A minibinder for a PadR-family transcriptional regulator

The target is a PadR-family transcriptional regulator from Veillonellaceae, or possibly one domain of it.

Target sequence: MYLSVHDSDRKRAFTLASRHSLKGGTMQVQLKKGVMDMLVLALLTQSDRYGYEIVSTISEYIEISEGTIYPLFNRLKKEKYVETYLKESSTGPSRKYYHITADGRTAYNQMRQEWDEFSGVINILLKGVDYNEQK

Its binding site is almost entirely helical, and the binder meets it with two helices and the loop between them.

Starting binder, 70 residues: MSRREALERAIELFERKAARLREAIARVRRGEDVDGESESTLEWFLLLVMMGLEVLREALAAQIERERRQ

Co-folded model of the target and the binder:
């Protein structure tokens, strides 16, 4: 399959990665983006929703801005995890609804599994701290 | 199973997963399809695995030190 990395190739890859990783809190930013993707997909596994409804629900628990959430919706659509459609209303303007695709459900299930495995490791460590404190 | 053995096993499992994720990312970057997963989604999975490995490795080191002092 693949592959060895030539030393000069490794240096160039490191330089590019260093630029991204050195932007203050880059790891925290990337972690939050994935959590937000997972949360939006989780809501859509329950039912189709329009954008404001998604924002309103998540904002009850996590501070988010419109400048964060709408690029997220566009990303999920580009990744083909969600589709959109207009739902007609007899009393007002049409609303853009989001629907999770089969690929989106698969991605959500995997995101949830990866999150559970990661948080499980953290919980093991924290449980060890609690045990020592009880002595 | 002892705590040290449990940590060692978890580290091995996470290391194997990280290797598979790195290969999957490389394949997606070459334009191959990997179960419909996007590059950014796979990179997030790898981030979680690597963060978990860091925690596990620190825990193992602490456990080994604790055992040496007994």
């Amino acid at each position: 399959m693949y592959l060895s990395v030539h030393d000069s190739d490794r240096k160039r890859a490191f330089t590019l990665a260093s630029r991204h990783s050195l932007k203050g809190g880059t790891m925290q930013v990337q972690l939050k983006k994935g959590v937000m993707d997972m949360l939006v997909l989780a809501l859509l596994t329950q039912s189709d929703r329009y954008g404001y409804e998604i924002v309103s629900t998540i904002s009850e628990y996590i501070e988010i801005s419109e400048g964060t959430i709408y690029p997220l919706f566009n990303r999920l659509k580009k990744e083909k995890y969600v589709e959109t459609y207009l739902k007609e209303s007899s009393t007002g303007p049409s609303r853009k609804y989001y629907h999770i695709t089969a690929d989106g459900r698969t991605a959500y299930n995997q995101m949830r599994q990866e999150w559970d495995e990661f948080s499980g490791v953290i919980n093991i460590l924290l449980k060890g701290v609690d045990y020592n404190e009880q002595k | 199973m002892s705590r040290r053995e449990a940590l060692e096993r978890a580290i091995e499992l996470f290391e194997r997963k990280a290797a598979r994720l790195r290969e999957a990312i490389a394949r997606v970057r070459r334009g191959e399809d990997v179960d419909g997963e996007s590059e950014s989604t796979l990179e997030w999975f790898l981030l979680l695995v690597m963060m978990g490995l860091e925690v596990l490795r620190e825990a193992l080191a602490a456990q080994i030190e604790r055992e040496r002092r007994q």

The middle of the target's site is hydrophobic, formed by L31, G34, V35, M111, W115 and F118 and continuing toward V121 and L125. Acidic E114 and E117 line one edge, and E79, Y81 and Q110 sit at one end. The starting binder lays W44, F45, L47, L48 and M51 of its second helix across the middle. All structures and outcomes here come from computation, and none has been measured. Each design is made from, and compared with, the best one so far, called the baseline.

Design 1. With A6E and V55L together, the binder is predicted to associate with the target more readily than the starting design does. In the first helix, A6 has no stable contact, whereas E6 lies against target I124 and forms a salt bridge with K127. In the second, V55 touches target V121, I122 and L125, and L55 keeps only L125. The pose shifts, binder R3 gains a hydrogen bond to the target's I124 backbone, and binder W44 leaves target M38. Neither mutation can take the credit alone, and both enter the baseline.

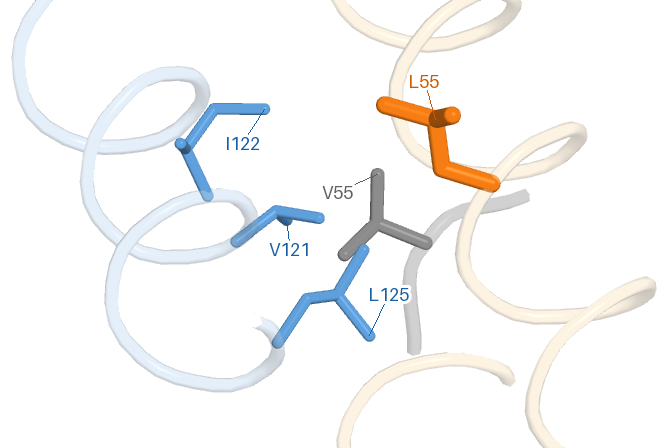
V55L beside target V121, I122 and L125, with the old side chain gray, the new one orange and target residues blue. Throughout, dashed lines are the polar contacts of just the one model drawn; the text follows the consensus of the predictions, so the two can differ.

Design 2. The predicted effect of L48M is to reduce binding. Binder L48 rests against target E114, W115 and F118, and methionine keeps these while also reaching L31. Other contacts rearrange, with binder S38 no longer packed against target E79. The extra reach brings no net benefit, perhaps because a flexible methionine fits less snugly than leucine. L48 stays.

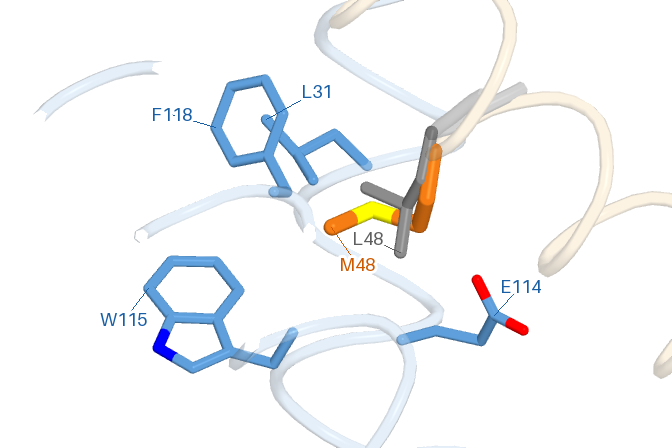
L48M among target L31, E114, W115 and F118.

Design 3. The V49T variant is expected to bind far more tightly than the baseline. Valine and threonine alike only graze target E114 from the second helix, and binder L55 loses its contact with target L125. A hydroxyl may suit this acidic edge better than a methyl, but the contacts do not explain so large a gain. T49 is carried forward.

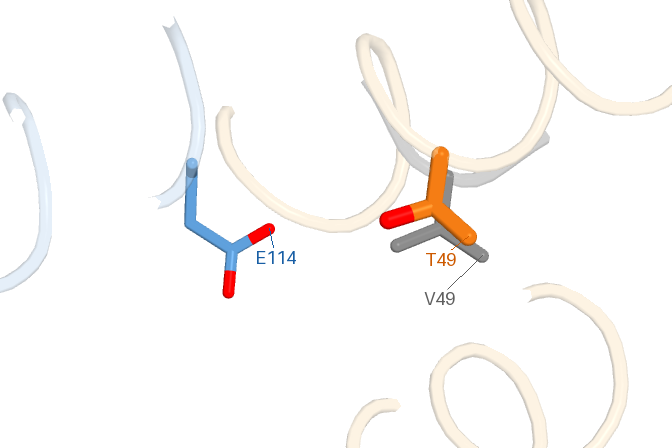
V49T next to target E114.

Design 4. Placed in the baseline, E58V shifts predicted binding unfavorably. Binder E58, late in the second helix, just brushes target R12, and valine has no lasting partner. The pose moves and binder S40 loses its hydrogen bond to target E79, so the cost may be indirect. The mutation is dropped.

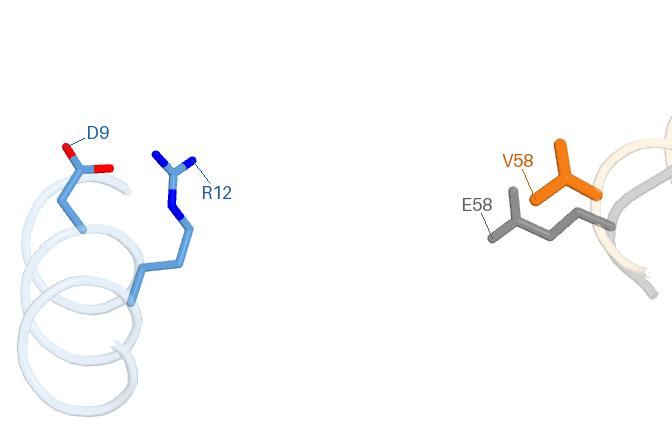
E58V with target D9 and R12.

Design 5. E37F is worth a look, because it improves computed binding. The glutamate in the binder's loop only skims target Y81, T106 and Q110, while phenylalanine settles against T106, A107 and Q110. The ring probably covers a patch of helix that the small alanine leaves open, where a carboxylate would be costly to bury. F37 joins the baseline.

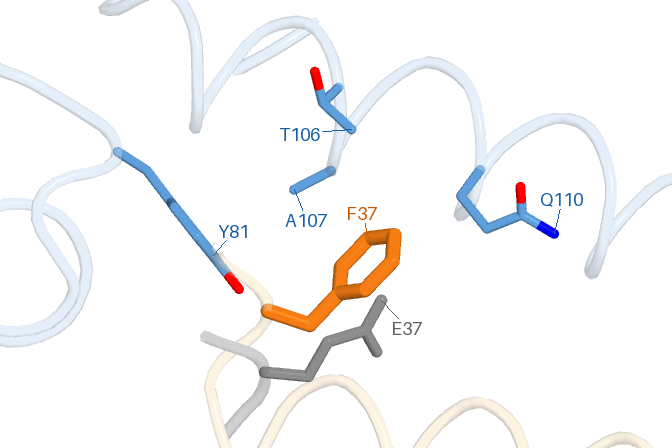
E37F with target Y81, T106, A107 and Q110.

Design 6. The variant carrying R3D and G52M is predicted to associate less readily than the baseline. Binder R3 hydrogen-bonds to the target's I124 backbone and touches G128. Aspartate does neither, and the salt bridge from binder E6 to target K127 also goes. In the second helix, G52 hardly meets target F118 and V121, whereas methionine presses against them and E117. Charge reversal or crowding could be responsible, and neither mutation is kept.

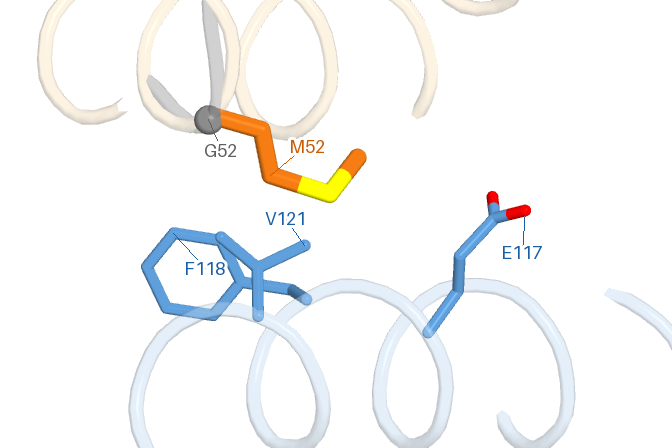
G52M near target E117, F118 and V121, with the old binder laid onto the new pose.

Design 7. What L48G does to modelled binding is weaken it. Leucine's packing against target E114, W115 and F118 shrinks to a faint touch on F118, while binder W44 loses target W115 and binder L47 loses target Q30. Glycine likely leaves a cavity and may loosen the helix. The baseline keeps leucine.

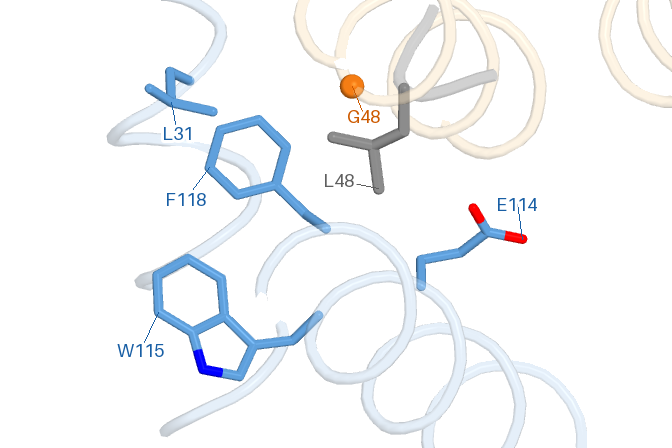
L48G among target L31, E114, W115 and F118.

Design 8. The E6T variant is expected to bind about as well as the baseline. Threonine gives up the salt bridge to target K127, and target L31 trades its contact with binder M51 for packing with W44. The salt bridge therefore seems to add little, as is common at exposed edges. E6 remains.

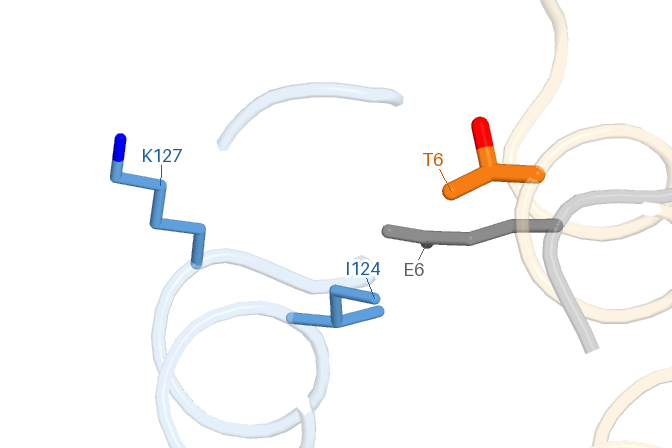
E6T beside target I124 and K127.

Design 9. Introducing A62D leaves predicted binding about where it was. Neither residue holds a target contact from this far end of the second helix, although binder W44 regains target M38. The new charge presumably stays in solvent. The baseline is unchanged.

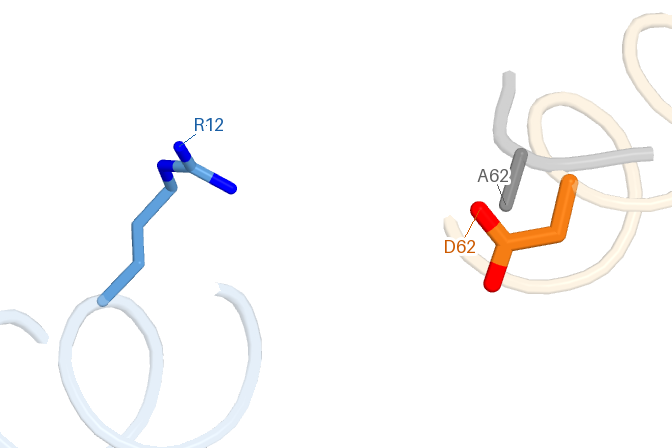
A62D with target R12.

Design 10. K17L deserves a look, because it severely impairs predicted binding. From the first helix, binder K17 forms salt bridges with target E114 and E117. The leucine variant cannot be placed reliably on the target, so its contacts are unknown. A reasonable inference is that this acidic edge needs a positive partner. K17 stays.

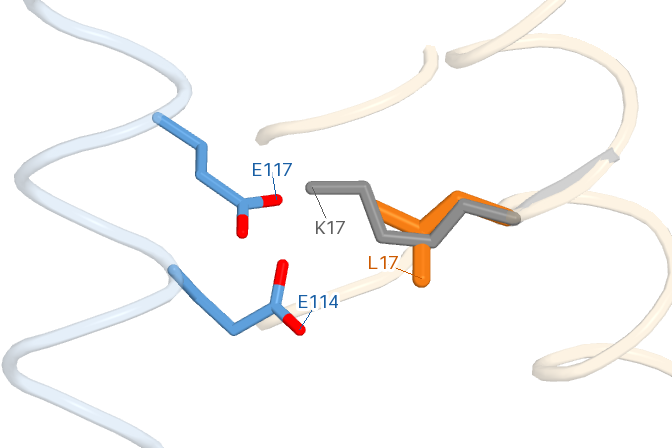
K17L near target E114 and E117, with the variant laid onto the earlier design's pose.

Design 11. With F45S, the binder is predicted to associate far less readily than the baseline. Binder F45 spans target Q110, M111 and E114, and serine reaches only E114. The binder's loop also suffers, with F37 and S38 losing their packing against target A107 and E79 respectively, and the distant E6 salt bridge disappears. Binder W44 gains contacts, but these evidently do not make up for the ring. F45 is retained.

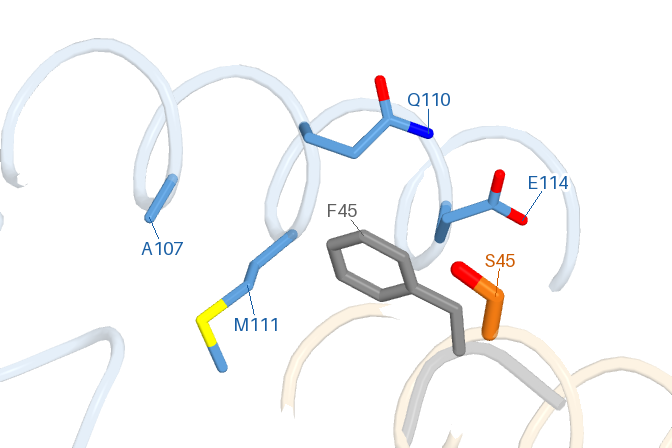
F45S with target A107, Q110, M111 and E114.

Design 12. E58L does essentially nothing to computed binding. In the current baseline, binder E58 has no persistent target contact, and leucine finds none either. Added hydrophobicity seems to earn nothing without a surface to cover, so E58 stays.

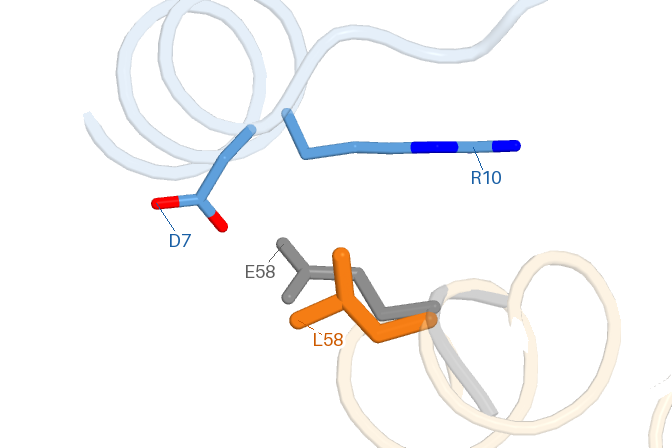
E58L near target D7 and R10, with the old binder laid onto the new pose.

Design 13. The E58D variant is expected to bind about as tightly as the baseline. The shorter acid likewise stays clear of the target, while binder W44 adds packing against target L31. As leucine and aspartate are both tolerated, charge does not readily explain valine's penalty on the earlier baseline. Aspartate is not adopted.

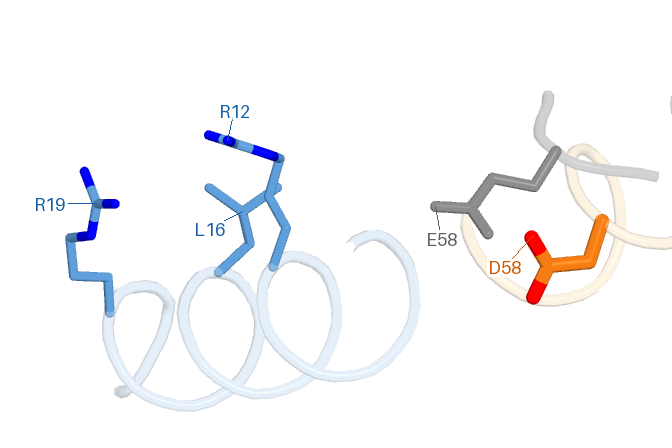
E58D with target R12, L16 and R19.

Design 14. Placed together in the baseline, T41W and E58F shift predicted binding sharply for the worse. Binder T41, early in the second helix, hydrogen-bonds to target Y81, and tryptophan replaces that bond with packing against target D37, Y81, A107 and M111. In the binder's loop, F37 loses target T106 and S38 loses its hold on target E79. Position 58 remains out of contact. Tryptophan crowding the loop is plausible, but neither mutation is tested alone. Both are dropped.

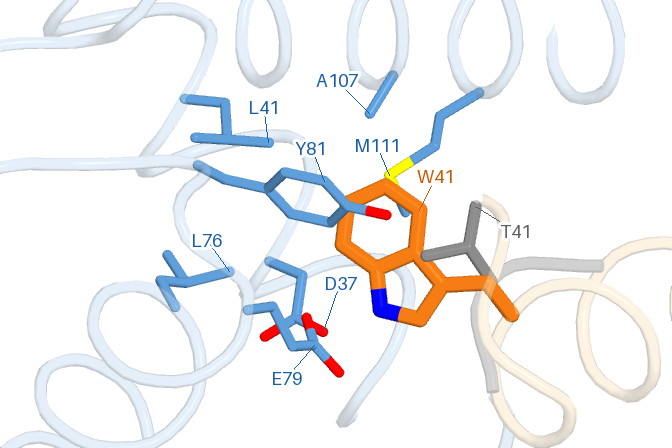
T41W among target residues including D37, E79, Y81, A107 and M111.

Design 15. W44Q merits a look, because it impairs modelled binding. The binder's indole lies against target G34, V35, M111 and W115 and hydrogen-bonds to the L31 backbone. Glutamine bonds to the target's Q30 backbone instead and loses that packing, though binder L55 regains target L125. A hydrogen bond alone appears insufficient here, and W44 stays.

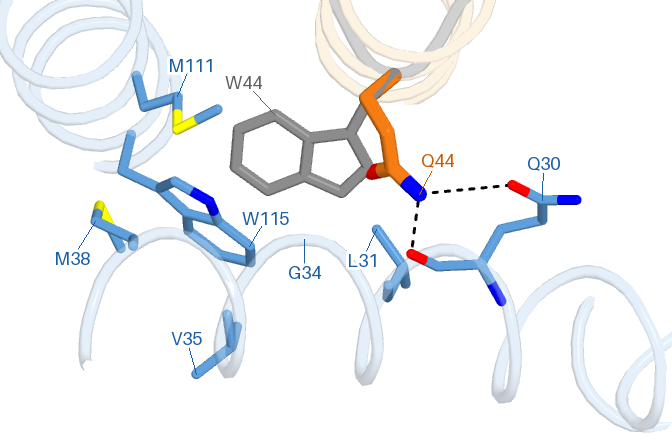
W44Q among target residues including Q30, L31, G34, V35, M111 and W115.

Design 16. The R3N variant is predicted to associate about as readily as the baseline. Arginine's hydrogen bond to the target's I124 backbone and its packing against G128 dwindle to glancing contacts. They seem dispensable, which suggests that the loss in design 6 comes from the negative charge, from M52, or from both. R3 remains.

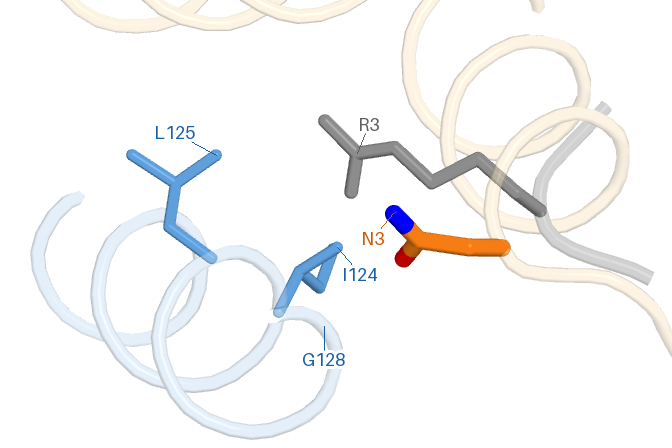
R3N beside target I124, L125 and G128.

Design 17. The computed effect of W44H is to reduce binding. Histidine touches target L31 and G34, but lacks tryptophan's backbone hydrogen bond and its reach to V35, M111 and W115. The smaller, more polar ring probably underfills the pocket and is not carried forward.

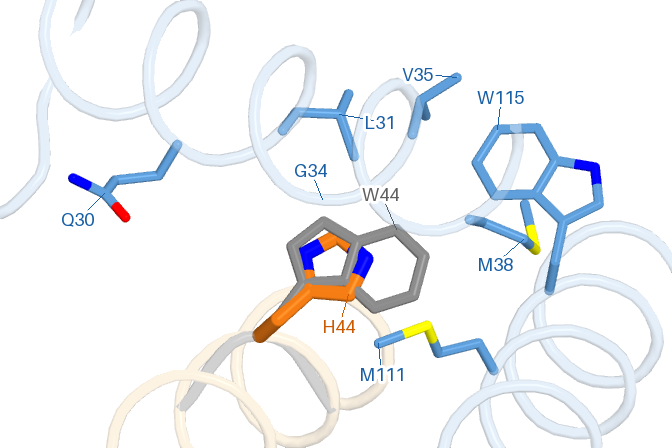
W44H with target residues including L31, G34, V35, M111 and W115.

Design 18. The L7K variant is expected to bind about as well as the baseline. In the first helix, L7 grazes target I124, and lysine grazes I124 and L125. Binder R3 loses its hydrogen bond to the target backbone at no clear cost, consistent with a tolerant rim. L7 stays.

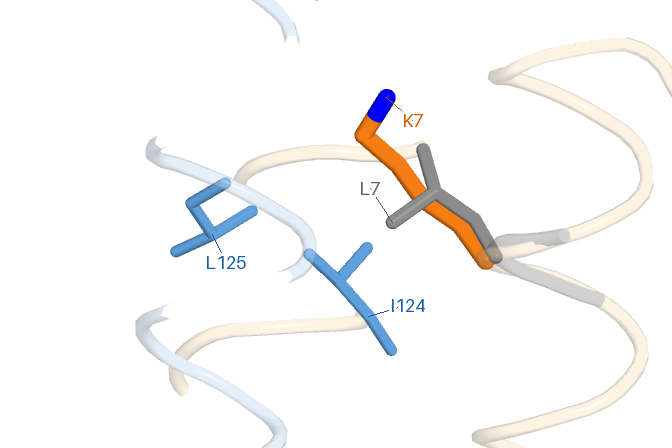
L7K beside target I124 and L125.

Design 19. Placed in the baseline, W44M shifts predicted binding unfavorably. Methionine keeps only target G34, losing V35, M111, W115 and the hydrogen bond to the L31 backbone. Taken with glutamine and histidine, this suggests that the pocket favors a broad ring and a hydrogen-bond donor in the same side chain. W44 is retained.

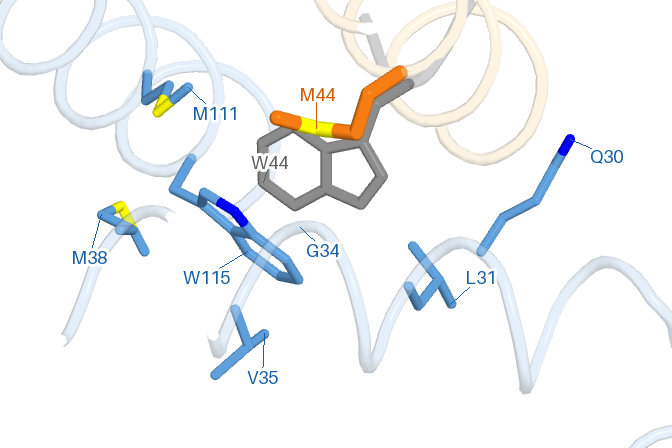
W44M with target residues including L31, G34, V35, M111 and W115.

The best overall is design 5, which carries A6E, E37F, V49T and V55L. It is predicted to bind far better than the start, and its interface is modelled with confidence.

Final binder: MSRREELERAIELFERKAARLREAIARVRRGEDVDGFSESTLEWFLLLTMMGLELLREALAAQIERERRQ

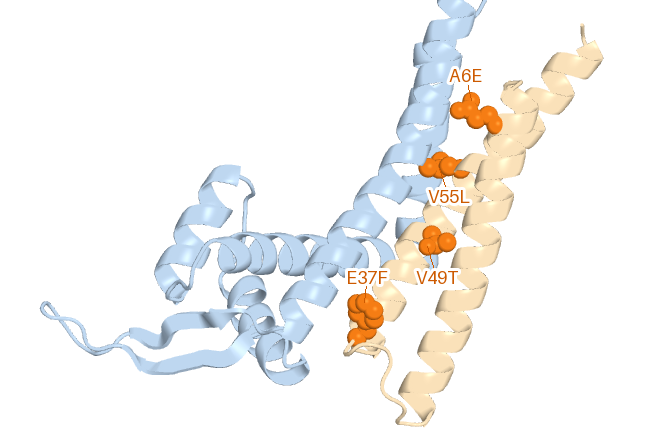
The whole final complex, with the target pale blue, the binder pale orange and side chains that differ from the start as orange spheres.

The predictions favor a binder whose second helix fills the target's hydrophobic middle, with tryptophan at 44 against target G34, V35, M111 and W115, phenylalanine at 45 over Q110 and M111, and leucine at 48 against W115 and F118. Binder L47 and M51 extend that surface, though neither is varied. Around this core, they favor lysine at 17 facing target E114 and E117, an aromatic ring at 37 over target A107, and, for unclear reasons, threonine at 49. Binder E6 and L55 help when introduced together, although the glutamate is replaceable.

They disfavor smaller or more flexible side chains at binder positions 44, 45 and 48, and a hydrophobic replacement for K17. Bulk at 41 or 52 and an acid at 3 are suspect, but only on the evidence of paired mutations. Peripheral positions 3, 6, 7, 58 and 62 each accept some substitution with little predicted change, though valine at 58 is best avoided.